Fitting a nanobody around a tryptophan on thioredoxin

A small protein with an oily patch on its surface poses an awkward chemical problem. A binder has to cover the nonpolar groups closely while leaving the nearby charges and backbone atoms with water or a hydrogen-bonding partner. The target here is thioredoxin from an Omnitrophica bacterium, and the site, made mostly of loops, includes the tryptophan beside its active-site cysteines. The structures are computed, and the binding effects, however believable, are forecasts that nobody has measured.

The target sequence: MEKKLTGENFETEVIDSQTPVLVDFWAPWCGPCKMISPYIEELAKEYEGRLKVCKLSVDDAPEIATKYTIMSIPALMIFKEGKVMEKRAGAIGKSELEKFIRPYVA

The starting nanobody: EVQLVESGGGLVQPGGSLRLSCAASGGNVSKRAMGWFRQAPGKEREFVAAINFSILLIAYADSVKGRFTISADNSKNTAYLQMNSLKPEDTAVYYCAKIDSETSDDWGQGTLVTVSS

The predicted pose of the binder on its target:
């Protein structure tokens, strides 16, 4: 299950995580964001325990989107040990999404 | 309550450019997203691009990414869609919309873009 991020829990859920974290940057006004959501949910179930999957609405926490230089959505970022390992903009299919995350998951 | 007026449509050759404008009046869109949708004959209306006026964050459909650029002028409550490298498949009625997370979107009347030789 995806974890909802806010400005208040971002550090605890993402930076302090002992597990690699995939963060989905989205907004209600973003059509393509909604199209990839089912793929992200499927992978969250598949990689449960090995990957923490989170989502952050840029409308709710714009300061975090600014901090990580998110200029367009959908955007995906992988954090490991509090560090940004990978960043990708644009909608992608499930196969491409899995290729994006596999290098960072043991 | 919010009135949306599209302009800038027309006939253009493949590879050409057009700039669409969407002016909002009767309301404030500074905390909202405005966007463009299009509907070709026989197809469902599809998302093209959107921008949040407050934070200037942008979303594009994959089919237009790299060719279309959305922008906003907060002082005029206006969103612009610069369409470059136009293709015949971009032919559609383009609608401007105010996009809200919880309510029905408000739509303009549409402006026709035809890409044909």
């Amino acid at each position: 299950m995806e974890k909802k991020l806010t400005g208040e829990n971002f550090e605890t859920e993402v930076i302090d995580s002992q597990t690699p974290v995939l963060v989905d940057f989205w907004a209600p006004w973003c059509g393509p964001c909604k199209m990839i959501s089912p793929y992200i949910e499927e992978l969250a179930k598949e990689y449960e325990g090995r990957l923490k999957v989170c989502k952050l609405s840029v409308d709710d926490a714009p300061e975090i989107a600014t901090k990580y230089t998110i200029m367009s959505i959908p955007a995906l970022m992988i954090f490991k040990e509090g560090k940004v390992m990978e960043k990708r903009a644009g909608a992608i299919g499930k196969s491409e999404l899995e290729k994006f995350i596999r290098p960072y998951v043991a | 309550e919010v009135q949306l007026v599209e302009s800038g449509g027309g006939l253009v050759q493949p590879g050409g450019s057009l700039r669409l404008s969407c002016a909002a009046s009767g309301g404030n869109v500074s905390k909202r997203a405005m966007g463009w949708f299009r509907q070709a004959p026989g197809k469902e209306r599809e998302f093209v691009a959107a921008i949040n006026f407050s934070i200037l964050l942008i979303a594009y459909a994959d089919s237009v990414k790299g060719r279309f650029t959305i922008s906003a002028d907060n002082s005029k409550n206006t969103a612009y869609l610069q369409m470059n490298s136009l293709k015949p498949e971009d032919t559609a009625v383009y609608y401007c919309a105010k996009i809200d997370s919880e309510t029905s979107d408000d739509w303009g009347q549409g402006t026709l873009v035809t890409v044909s030789s």

Numbering runs sequentially along each chain, with no antibody scheme. At the start, the target's W29 is surrounded by binder residues A33 from CDR1, A50, N52, L57 and A59 from CDR2, and I99 from CDR3. The binder's framework residue F47 lies against the target's G31 and P32. Each step mutates the baseline, the best design so far, and is compared with it.

The first step, N52Y in CDR2, ranks worse. The binder's asparagine touches the target's W29 and hydrogen bonds to its D59. With tyrosine the model finds no reliable pose, so we can only guess that a broad, rigid ring fits this spot poorly.

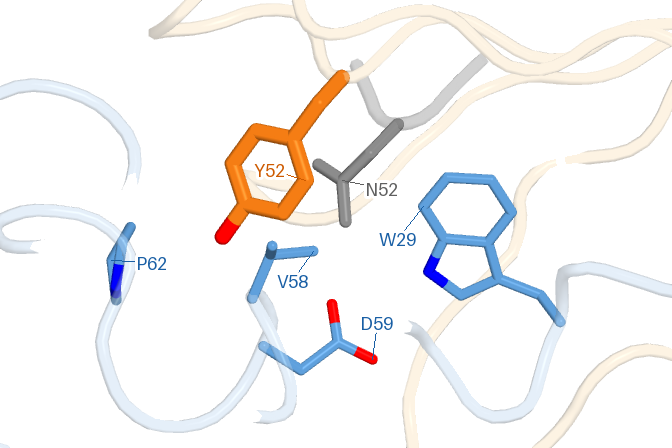
N52Y near the target's W29, V58, D59 and P62, with the old side chain gray, the new one orange and target residues blue. Here and below, any dashes link polar atoms that lie close in one sampled model; a bond that most other predictions lack is treated as absent in the text.

N52R leaves computed binding about level. Arginine keeps the contact with the target's W29 and forms a salt bridge with its D59, so a long, flexible side chain can fit. Meanwhile the binder's I55 and L57 lose touch with the target's V58 and M71, respectively, and its I58 gains a backbone hydrogen bond to M71. These changes may cancel out.

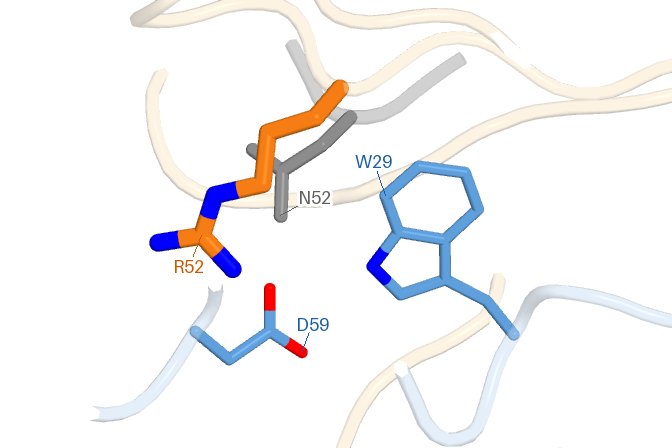
N52R with the target's W29 and D59.

A59L+I99N is disfavored by the calculation. The binder's A59 nestles against the target's W29, C30 and I73, while its I99 touches W29 from CDR3. The variant has no dependable pose. Either crowding by leucine or the loss of an oily contact could be responsible.

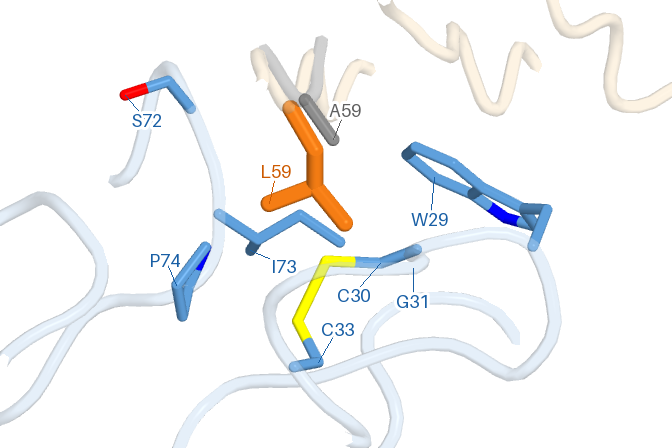
A59L, laid onto the earlier pose, with the target's W29, C30 and I73.

With L57I in CDR2, the modelled interaction gets much stronger. Leucine touches the target's W29, V58, M71 and S72; isoleucine trades M71 for I73. The neighboring binder residue, I58, adds a backbone hydrogen bond to the target's M71 alongside its existing one to I73, although binder I55 slips away from target P62. Isoleucine branches closer to the backbone and favors an extended chain, which may help this segment pair with the target. L57I joins the baseline.

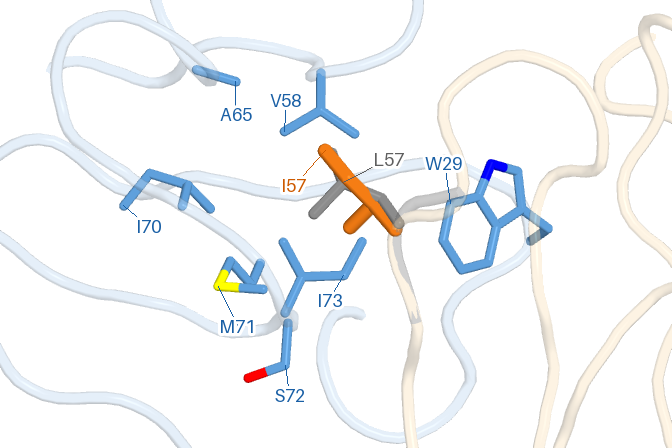
L57I among the target's W29, V58, M71, S72 and I73.

Next comes I55V+I58Y, and computed binding goes down. The shorter valine touches the target's P62 instead of its V58. Tyrosine preserves the backbone bonds and adds side-chain contact with the target's M71 and S72, but the binder's I57 loses W29. The added surface does not pay off, and neither mutation can be blamed alone.

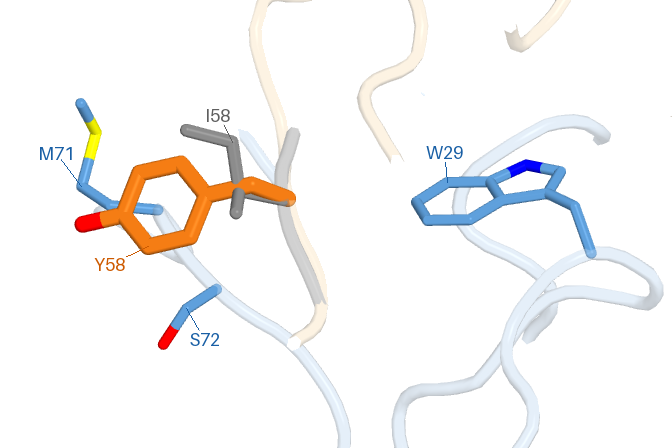
I58Y with the target's W29, M71 and S72.

E102L, in CDR3, is predicted to bind worse. The glutamate has no lasting contact with the target, whereas leucine reaches its P28, W29 and K34 and makes a backbone hydrogen bond to P28. The binder's I57 again loses W29. Engaging CDR3 may pull on the rest of the interface, but the contacts do not settle the cause.

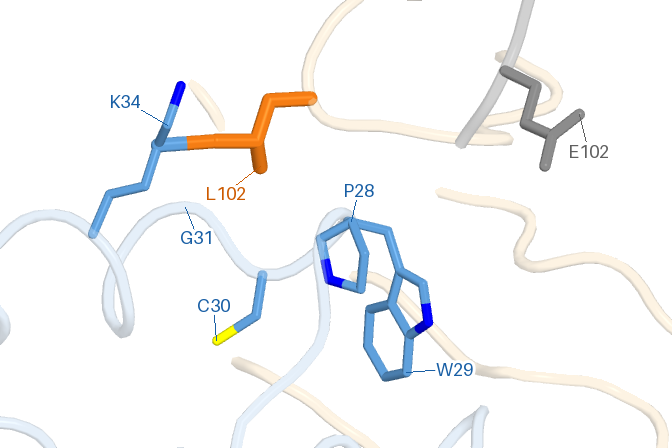
E102L by the target's P28, W29 and K34, with the old binder laid onto the new pose.

A59S+S101P ranks about the same as the baseline. Serine keeps alanine's contacts and adds a hydrogen bond to the backbone of the target's I73. Proline rests against the target's P28, which the old serine only grazes. A small hydroxyl is thus tolerated at binder position 59, though its new bond may only repay the cost of leaving water.

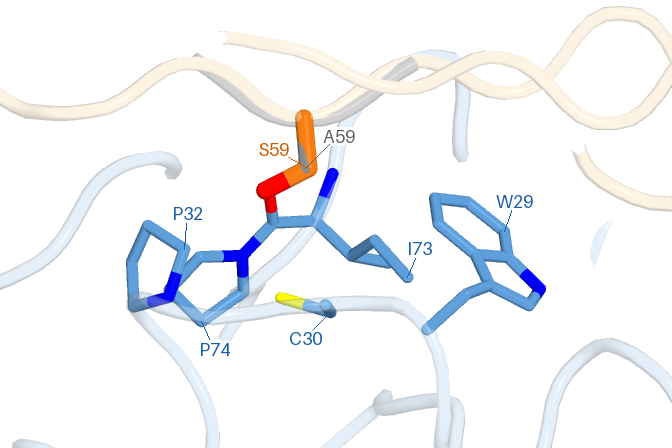
A59S with the target's W29, C30 and I73.

S101N makes no appreciable difference to the prediction. Like serine, asparagine just brushes the target's P28, as suits a polar residue at the edge of the interface.

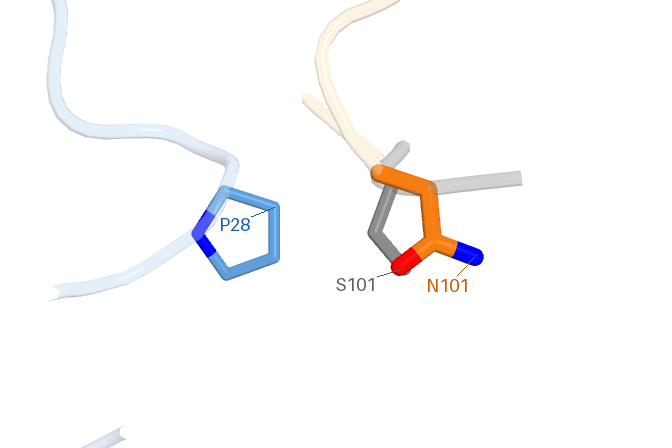
S101N beside the target's P28.

N52D+I57Y ranks far worse, and the model cannot place the binder reliably. Aspartate would put a negative charge next to the target's D59, where asparagine offers a hydrogen bond. Tyrosine would need much more room than isoleucine among the target's W29, V58, S72 and I73. Either could be costly.

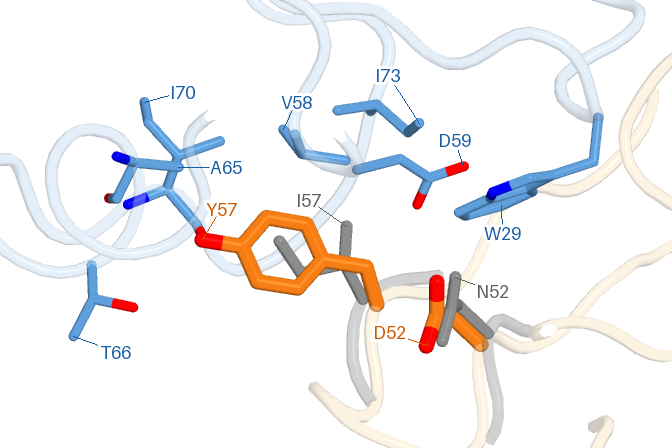
N52D+I57Y with the target's W29, V58, D59 and I73.

The calculation strongly disfavors A59I. Again no trustworthy pose emerges, and this time a single mutation is responsible. The space bounded by the target's W29, C30 and I73 apparently admits alanine or serine but nothing as bulky as isoleucine, which would also account for the leucine result.

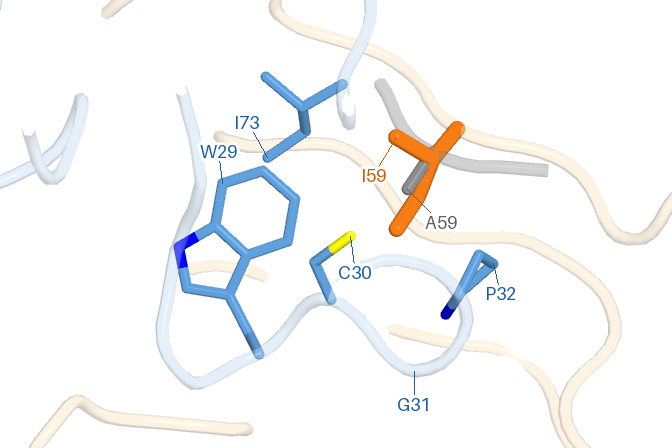
A59I against the target's W29, C30 and I73.

For A33W+A59M, computed binding falls sharply. Both of these binder alanines lie against the target's W29, and enlarging them leaves the pose uncertain. Methionine fits the pattern of crowding at binder position 59, so the cost of the new CDR1 tryptophan remains unknown.

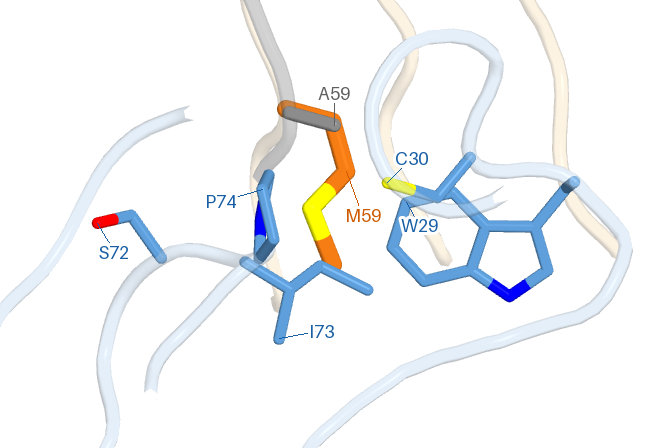
A59M, laid onto the earlier pose, with the target's W29, C30 and I73.

R32K, in CDR1, leaves the ranking essentially unchanged. The positive charge is conserved, and neither side chain holds a contact with the target.

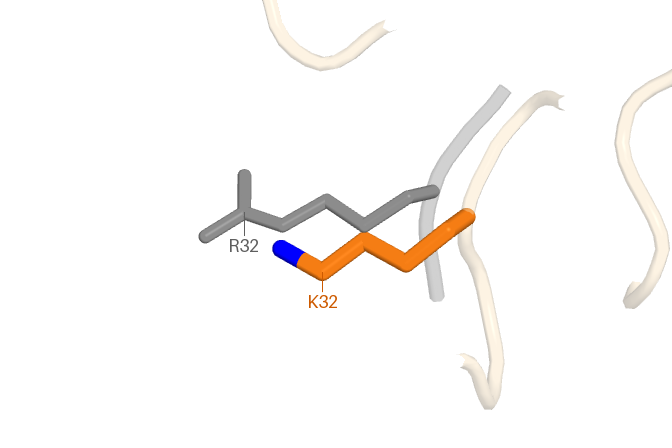
R32K, with no target residue near enough to be drawn.

N52S+I58T is favored by the calculation. Serine stays against the target's W29 but gives up the hydrogen bond to its D59. Threonine retains the backbone bonds to the target's M71 and I73, and the binder's I55 regains P62. Threonine is branched like isoleucine but more polar, so it may hold the same shape while exposing less oily surface. The contacts do not clearly explain the gain, and both mutations enter the baseline.

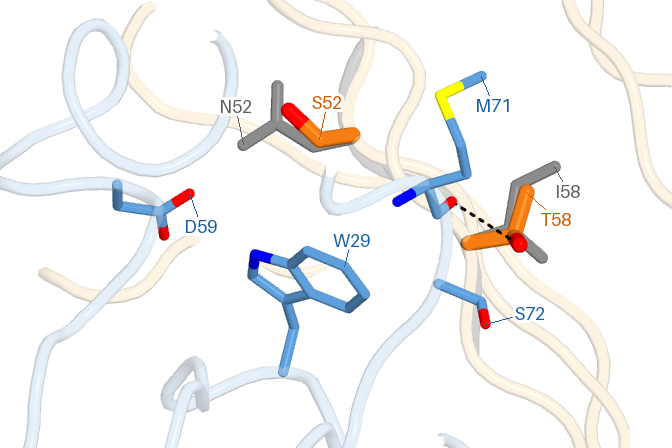
N52S+I58T with the target's W29, D59, M71 and S72.

S52R+L56F is predicted to bind better. Arginine keeps the W29 contact and reaches the target's D59 to form a salt bridge. Phenylalanine, like the leucine before it, only skims the target's M71, while the binder's I57 loses a contact with that methionine. The charge pair is the more obvious explanation, but arginine was no better than asparagine earlier, so context or F56 may matter too. Both are carried forward.

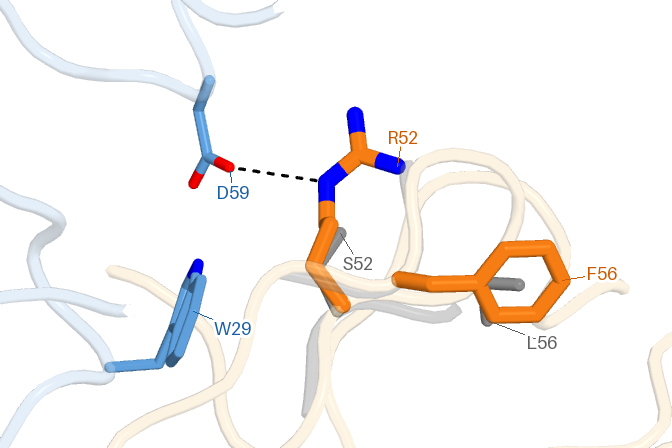
S52R+L56F with the target's W29 and D59.

With R52S+E102L, the modelled interaction gets weaker. The salt bridge to the target's D59 disappears, and the binder's S101 leaves P28. Leucine now touches the target's G31 and K34, and the binder's I55 and I57 pick up V58 and M71, but these additions evidently fall short.

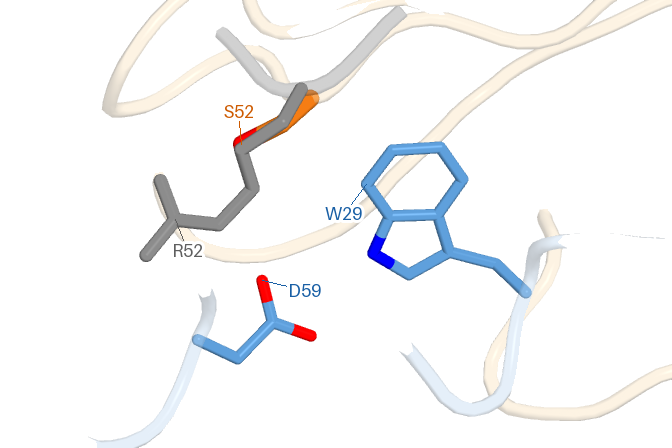
R52S with the target's W29 and D59.

R52S+S101N ranks worse. Serine cannot bridge to the target's D59, and asparagine only grazes its P28 and W29, though the binder's I55 regains V58. Since S101N alone was neutral on an earlier baseline, the missing arginine is the likelier cause.

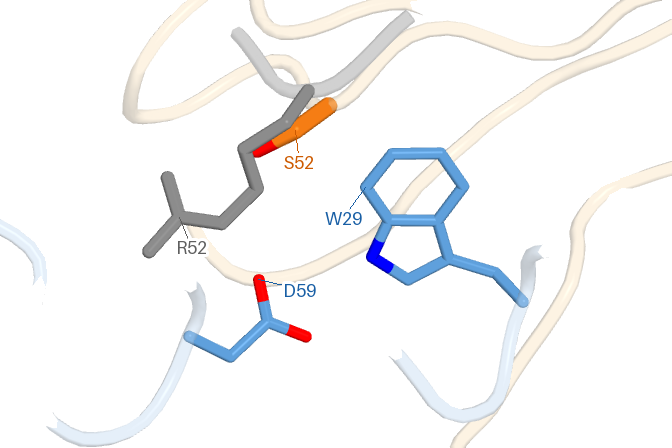
R52S beside the target's W29 and D59.

I99N leaves predicted binding about where it is. Asparagine makes only glancing contact with the target's W29, and the binder's D100 takes over from S101 against P28. This side of the tryptophan seems not to require an oily partner, which further implicates the leucine in A59L+I99N.

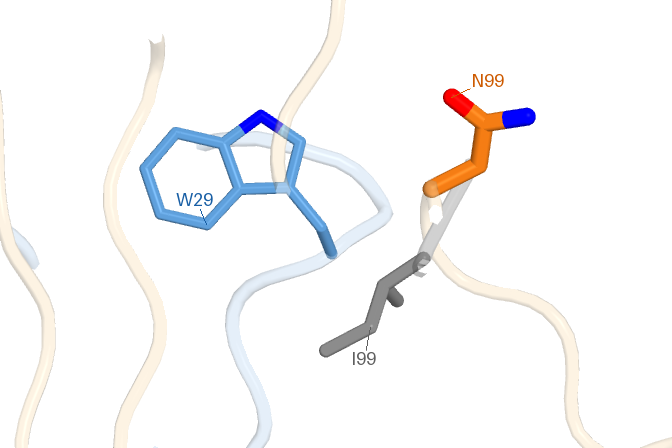
I99N with the target's W29.

For S101N+E102L, the computed result is roughly a tie. Asparagine trades serine's contact with the target's P28 for a hydrogen bond to its K34, and leucine spreads across W29, C30, G31 and K34. CDR3 covers more of the target with no net benefit, perhaps because removing a glutamate near that lysine has its own cost.

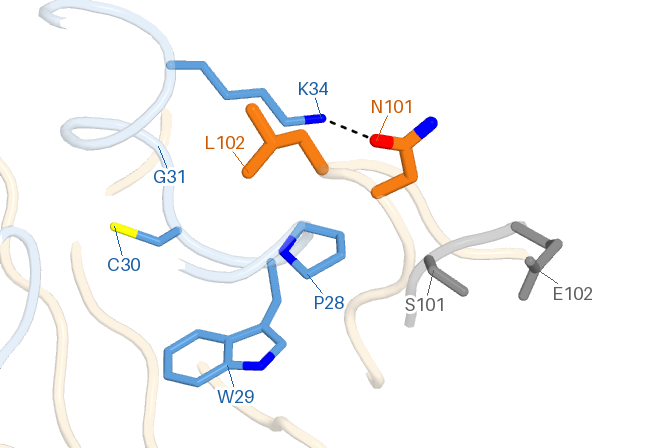
S101N+E102L by the target's P28, W29, G31 and K34, with the old binder laid onto the new pose.

Computed binding goes down with S30R+R52S. Neither serine nor arginine at position 30 in CDR1 steadily touches the target. The salt bridge to the target's D59 is lost, while the binder's I57 regains M71. Every variant that removes R52 from this baseline ranks worse, which suggests that the arginine matters, though it is never removed alone.

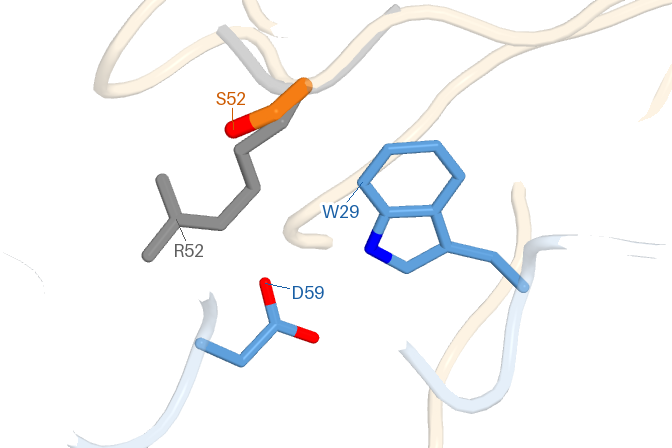
R52S near the target's W29 and D59.

The best design overall carries N52R+L56F+L57I+I58T. It is predicted to bind far better than the starting nanobody, and its modelled interface is well defined.

Its sequence: EVQLVESGGGLVQPGGSLRLSCAASGGNVSKRAMGWFRQAPGKEREFVAAIRFSIFITAYADSVKGRFTISADNSKNTAYLQMNSLKPEDTAVYYCAKIDSETSDDWGQGTLVTVSS

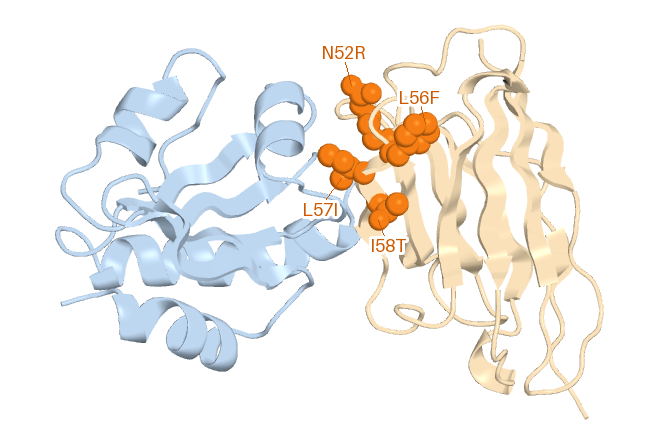
The final complex, with the target pale blue, the binder pale orange and side chains that differ from the start as orange spheres.

For this target, the predictions favor a closely fitted CDR2. The clearest preference is isoleucine at binder position 57, against the target's V58, S72 and I73. Beside it, position 58 bonds through its backbone to the target's M71 and I73, with threonine as a suitable side chain. Position 59 should stay as small as alanine or serine. In the final setting, position 52 appears best served by arginine, lying against the target's W29 and pairing with its D59.

The binder's A33 and A50 also line W29, its F47 covers G31 and P32, and its I55 meets P62, though none is varied alone. The calculations argue against bulk at binder position 59, tyrosine at 52 and, less certainly, an acid at 52 or an aromatic ring at 57. CDR3 tolerates several substitutions, but none of its added contacts brings a predicted gain.